How does a nanobody hold on to a surface that mixes small alanines, aromatic rings, polar backbone and charges of both signs? That is the problem posed by this site on bacterial 6-carboxy-5,6,7,8-tetrahydropterin synthase. Every structure and binding outcome here is a computer prediction, not a measurement.

The target: MYSLRVEAEFAAAHSLTHFHGKCERLHGHNYRVRAWARGSSLGEGGMLLDFGILKSALREVVGIFDHSYLNDESAFAGDPSAERIARLVFERLEAKLSEAGADSSLLNAVEVYETPTSMARWERDGSALR

The starting nanobody: QVQLVESGGGLVQAGGSLRLSCAASGRTGSIFVAGWFRQAPGKEREFVAVVLWKNGRADYAHSVKGRFTISRDNAKNTVYLQMNSLKPEDTAVYYCAVLARVREFKFQSYWGQGTQVTVSS

The two are predicted to dock like this:
């Protein structure tokens, strides 16, 4: 199996809200986002998937969040957790790859780092990858 | 590394208006978000409004929507809060805050000392 990884960053803010005893705090992260493609067959130029296509698609998807206040993003059905960001990025990246004419089934996972040591991952169901 | 000074507070009659200013100095090129919070006597500090420094997008607490407007002037490194249709329940110390990027994965909040707003009925 071949694996590819590309990476992009975005910075965003959110408020920590309280209803039961803690003050609201203004909070922010530099998010690091990694997208993984996996497959066993190489195509044109000996590539599983063009790094340029994958990286450009990832930058476009996360660019919507860059310098934003995530509490306003309606696509989250709640607080904009790293878990929810990872899933949303995966879904949008899958669509972007299809639009670019790439094989979106090669997209394997998205990882979102809130800090260098704290990461959430959304990954393709193994039964779907067959 | 960012210092904040609020001004513009005072005493005002219900239904009146005030404009708060918050001047930022120091490493202001790292400011990501600016906002206003308030604390009434005996209560916890609460969110009022935020503005994104780069694009000017704003968000508001439900209790102030339609009455308060946050804005910023990047050239003057100043954030404003225009408060219209003031009510006695708006009485509080108003704090300016900024969120600044200090390193690749680190943001730091900085707070002003606050300015008193008193709304009499």

Numbering runs sequentially along each chain, without antibody conventions. Substitutions are always in the binder, and each step is compared with the current lead, initially the starting nanobody, which has no reliable pose.

Q: Would Asp59→Tyr and Phe105→Trp strengthen the binder's grip?

A: Yes, the predicted grip is far stronger, and this becomes the current lead. A defined pose appears, with Tyr59 in CDR2 against target Ser68, Tyr69 and Asp72, and Trp105 in CDR3 against target Arg32, Thr115 and Pro116. Broader rings and the removal of an acid near Asp72 could both help.

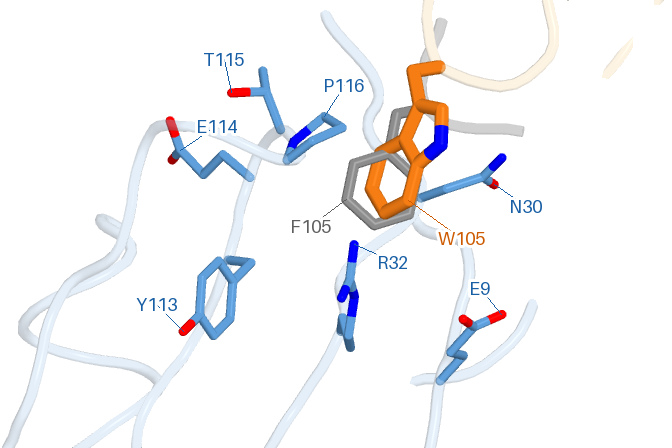
Phe105→Trp near target Arg32, Thr115 and Pro116, with the old side chain gray, the new one orange and target residues blue. The close-ups each come from a single predicted structure, whose polar contacts are dashed; the text counts only contacts that most of the models share.

Q: Is complex formation favoured or disfavoured by Phe32→Asn and Trp105→Met?

A: Strongly disfavoured in the model, with no dependable pose left. Phe32 in CDR1 normally covers target Ala11, Ala12, Ala13 and His67. A small amide and a flexible methionine probably make poor replacements for two flat rings.

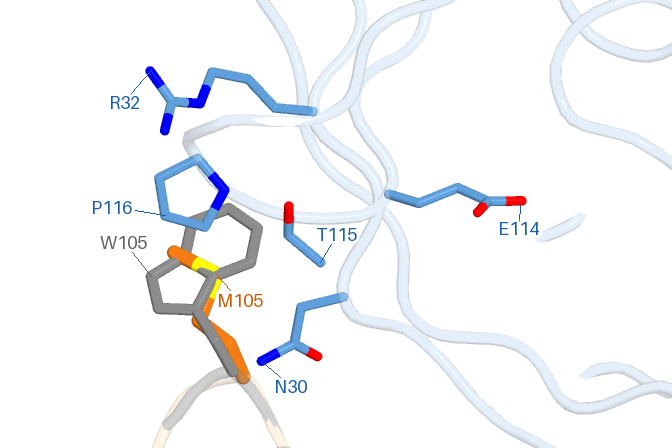
Trp105→Met near target Arg32, Thr115 and Pro116, with the variant laid onto the earlier design's pose.

Q: Good or bad for binding: Leu52→Tyr with Tyr59→Pro?

A: Bad, by prediction. Tyr52 in CDR2 keeps leucine's contacts with target His67 and Ser68 and adds hydrogen bonds to the backbone of Ala13 and Ser68. However, Pro59 no longer reaches target Asp72, and binder Val50 loses target Tyr69. Proline may strain the local backbone.

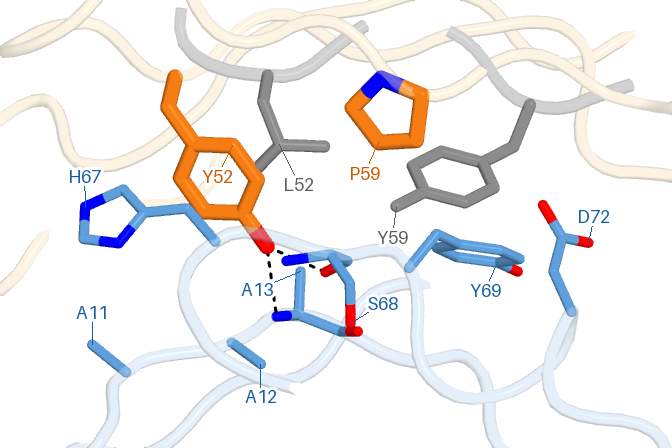
Leu52→Tyr and Tyr59→Pro near target Ala13, His67, Ser68, Tyr69 and Asp72.

Q: Is Phe32→Tyr with Glu104→Asp an upgrade over the current lead?

A: No, it is a steep predicted downgrade, without a convincing pose. Glu104 in CDR3 bonds to target Asn30 through its backbone, which aspartate could also do. That casts suspicion on the new hydroxyl beside the target's alanines, though it proves nothing.

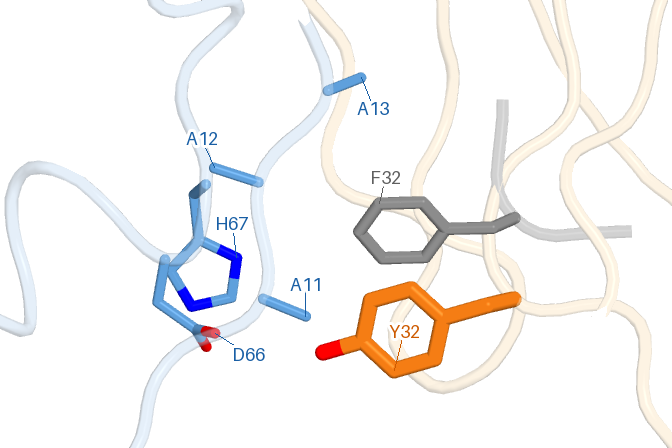
Phe32→Tyr near target Ala11, Ala12, Ala13 and His67.

Q: Do Phe32→Trp and Val50→Leu raise binding?

A: No, they lower predicted binding. Trp32 retains phenylalanine's contacts and adds a hydrogen bond to target His67, while Leu50 in CDR2 still meets target Tyr69. Elsewhere, binder Leu52 loses target Ser68 and binder Phe107 loses target Asn30, so extra bulk may be displacing other contacts.

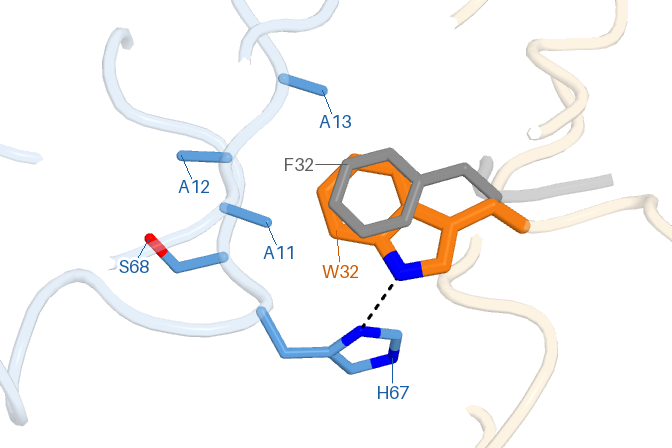
Phe32→Trp near target Ala11, Ala12, Ala13 and His67.

Q: Does a variant with Phe32→Tyr and Val98→Thr gain or lose affinity?

A: It loses a great deal of predicted affinity, and its pose becomes uncertain. Val98 in CDR3 only grazes target Leu26, so tyrosine is again the likelier cause, although threonine could disturb the loop itself.

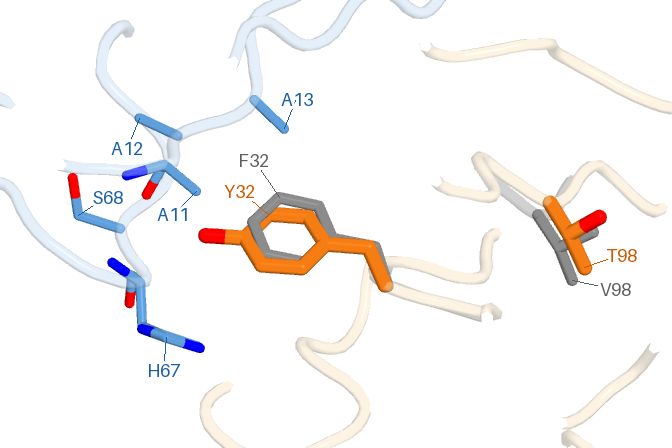
Phe32→Tyr beside target Ala11, Ala12, Ala13, His67 and Ser68.

Q: Would Val50→Phe, Leu99→Gln and Trp105→Lys tighten the hold?

A: No, the modelled hold is much weaker, and no trustworthy pose emerges. Leu99 in CDR3 normally rests on target Leu26 and His27, where glutamine offers less nonpolar surface. Lysine would replace a ring with a positive charge beside target Arg32, and Phe50 might crowd target Tyr69.

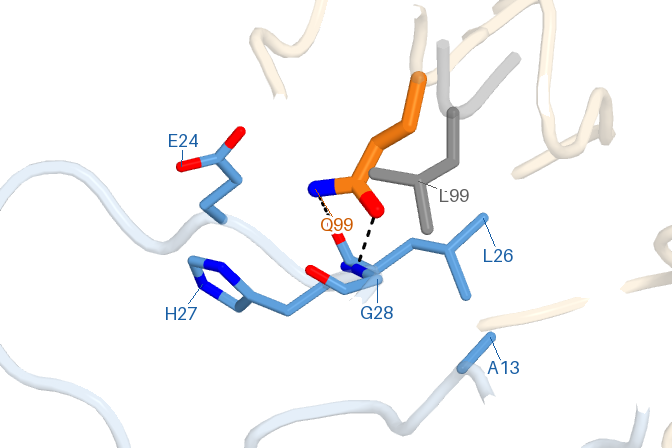
Leu99→Gln near target Leu26, His27 and Gly28.

Q: Do Tyr59→Lys, Leu99→Asn and Ser109→Asp favour or disfavour the complex?

A: They are predicted to disfavour it. Lys59 forms a salt bridge with target Asp72 but gives up Ser68. Asn99 bonds to the backbone of target Leu26 and Gly28 but leaves His27, while Asp109 in CDR3 merely brushes target Arg25 and Leu26. The new polar bonds may not repay the lost packing and the cost of shedding water.

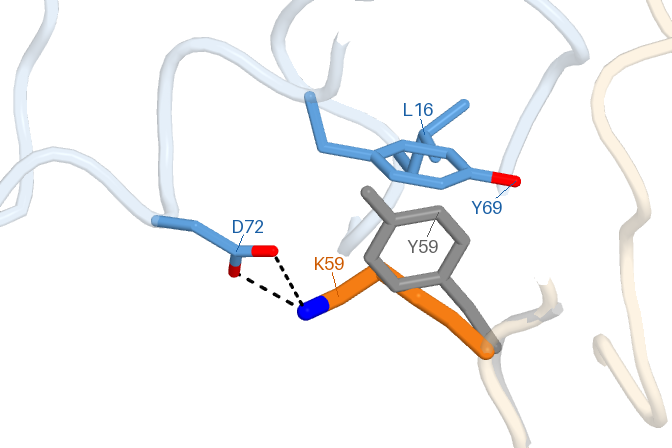
Tyr59→Lys near target Tyr69 and Asp72, with the old binder laid onto the new pose.

Q: Are Val50→Phe and Arg101→Pro good or bad for binding?

A: Very bad, the model says. Phe50 reaches target Leu26 as well as Tyr69, but binder Phe47 loses Tyr69. Pro101 in CDR3 forfeits arginine's hydrogen bond to target Asn30 and makes no lasting contact. Crowding or an altered loop shape could be responsible.

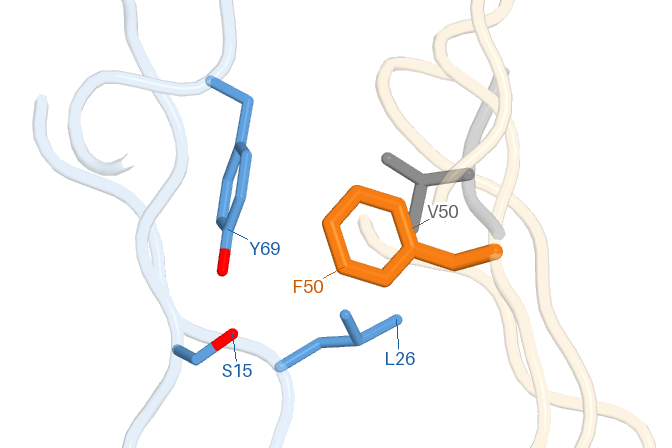
Val50→Phe near target Leu26 and Tyr69.

Q: Is Leu52→Phe with Glu104→Lys an upgrade?

A: Yes, a predicted upgrade, and it becomes the current lead. Phe52 extends leucine's contacts with target His67 and Ser68 to Ala13 and Tyr69. Lys104 forms a salt bridge with target Glu9, despite the like charge of target Arg32 nearby. Wider packing and charge pairing may both contribute. Binder Arg101 loses its bond to target Asn30, so that bond seems dispensable.

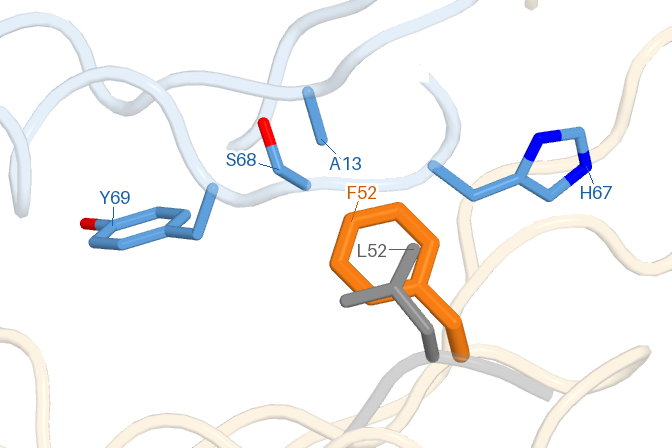
Leu52→Phe near target Ala13, His67, Ser68 and Tyr69.

Q: Do Val33→Ala, Tyr59→Ser and Ser109→Asp raise binding?

A: They do, in the model, and all three carry into the current lead. Ala33 in CDR1 gives up only glancing contacts. Ser59 stays against target Tyr69 and hydrogen-bonds to Asp72. Where serine hardly met target Leu26, Asp109 bonds to its backbone and forms a salt bridge with target Arg25. The same aspartate made neither bond earlier, so its value probably depends on the accompanying residues.

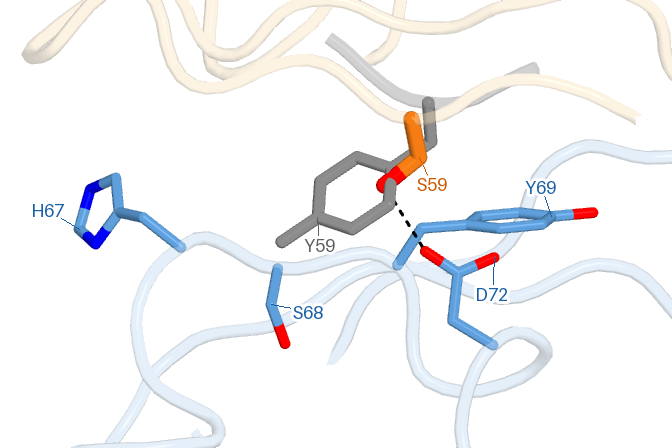
Tyr59→Ser near target Ser68, Tyr69 and Asp72.

Q: With Phe32→Tyr, Leu99→Ile and Phe107→Leu, is affinity gained or lost?

A: Predicted affinity falls sharply. Tyr32 now bonds to the backbone of target Ala11 and Ala12, but Ile99 trades target Ala13 and His27 for Gly28, and Leu107 in CDR3 loses target Asn30. The bridge from binder Lys104 to target Glu9 also disappears. Similar greasiness seems no substitute for matching shape.

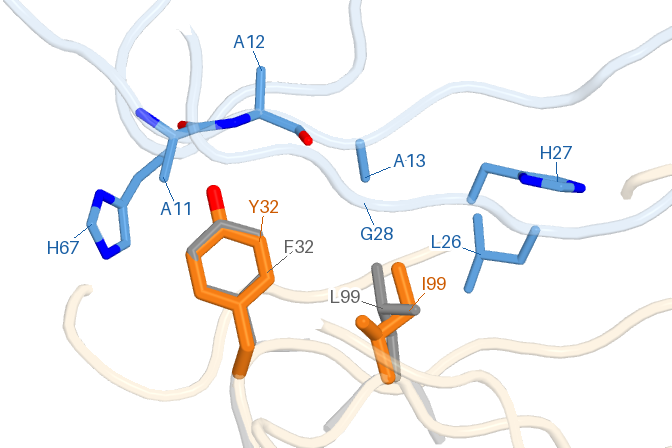
Phe32→Tyr and Leu99→Ile near target Ala11, Ala12, Ala13, Leu26, His27 and Gly28.

Q: Would Ser59→Asp, Ala97→Ser and Asp109→Ser strengthen the grip?

A: No, the computed grip weakens. Asp59 bonds to the backbone of target Tyr69 but brings its negative charge close to Asp72. Ser109 has only a hydrogen bond to target Arg25 in place of the salt bridge. Position 97 in CDR3 scarcely meets the target either way, so poorer charge matching is the plausible explanation.

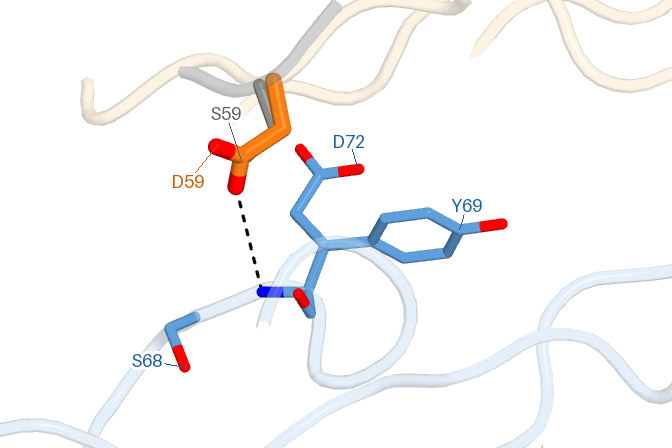
Ser59→Asp near target Ser68, Tyr69 and Asp72.

Q: Is the complex favoured or disfavoured by Phe32→Thr, Phe52→Ile and Asp109→Glu?

A: Heavily disfavoured, by prediction. Thr32 makes no steady contact, Ile52 loses target Ala13 and Tyr69, and binder Arg57 loses its bonds to the backbone of target Ile64 and Asp66. Glu109 preserves the bridge to target Arg25, which points toward the two missing rings as the main cost.

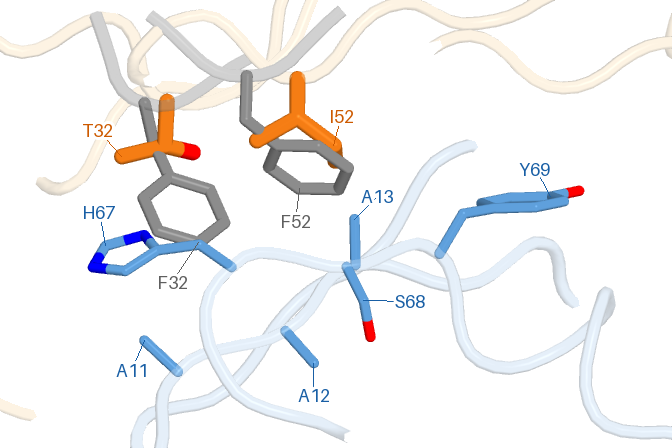
Phe52→Ile and Phe32→Thr near target Ala11, Ala12, Ala13, His67 and Tyr69.

Q: Good or bad for binding: Asn55→Glu with Leu99→Glu?

A: Bad, in the computed complex. Asn55 in CDR2 only skims target His67, whereas Glu55 sits near the like charge of target Asp66. Glu99 gains a salt bridge to target Arg25 but loses Ala13. Repulsion and partial burial of an acid may outweigh the new bridge.

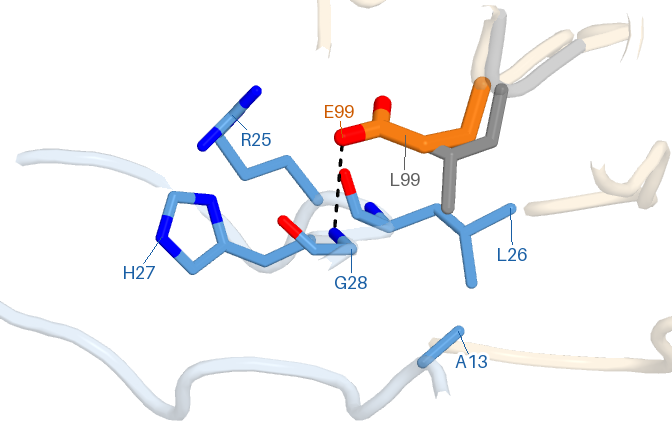
Leu99→Glu near target Ala13, Arg25, Leu26, His27 and Gly28.

The best design overall carries Val33→Ala, Leu52→Phe, Asp59→Ser, Glu104→Lys, Phe105→Trp and Ser109→Asp. It has a confidently modelled interface and is predicted to bind far better than the start.

Its sequence: QVQLVESGGGLVQAGGSLRLSCAASGRTGSIFAAGWFRQAPGKEREFVAVVFWKNGRASYAHSVKGRFTISRDNAKNTVYLQMNSLKPEDTAVYYCAVLARVRKWKFQDYWGQGTQVTVSS

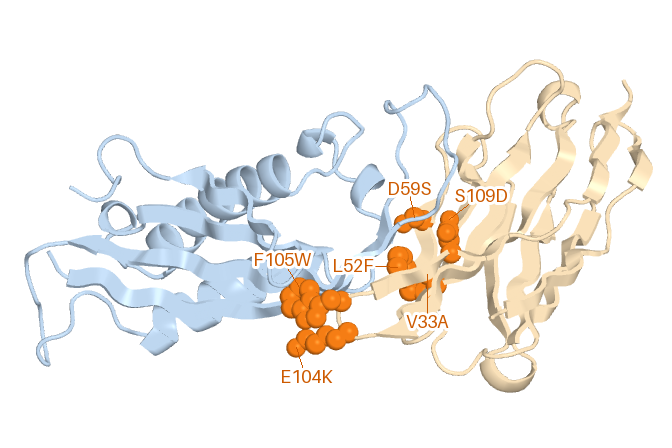
The whole final complex, target pale blue and binder pale orange, with side chains that differ from the start as orange spheres.

So what does this target want? No substitution is tested alone, so the lessons are inferences. The predictions favour a well-fitted nonpolar core: binder Phe32 over target Ala11, Ala12 and His67, Phe52 across target Ala13 and His67 to Tyr69, and Leu99 on target Leu26 and His27. Binder Trp105 covers target Arg32 and Glu114 to Pro116, while Phe107 lies along target Gly28 to Asn30.

Around that core they favour complementary polar groups: binder Lys104 for target Glu9, Asp109 for target Arg25, a small neutral Ser59 for target Asp72, and Arg57 for the backbone of target Ile64 and Asp66. They argue against replacing binder Phe32, Leu99 or Trp105, enlarging Val50, introducing proline at 59 or 101, and placing acids at 55 or 59 beside the target's aspartates. An added hydrogen bond or salt bridge is not enough when the surrounding fit suffers.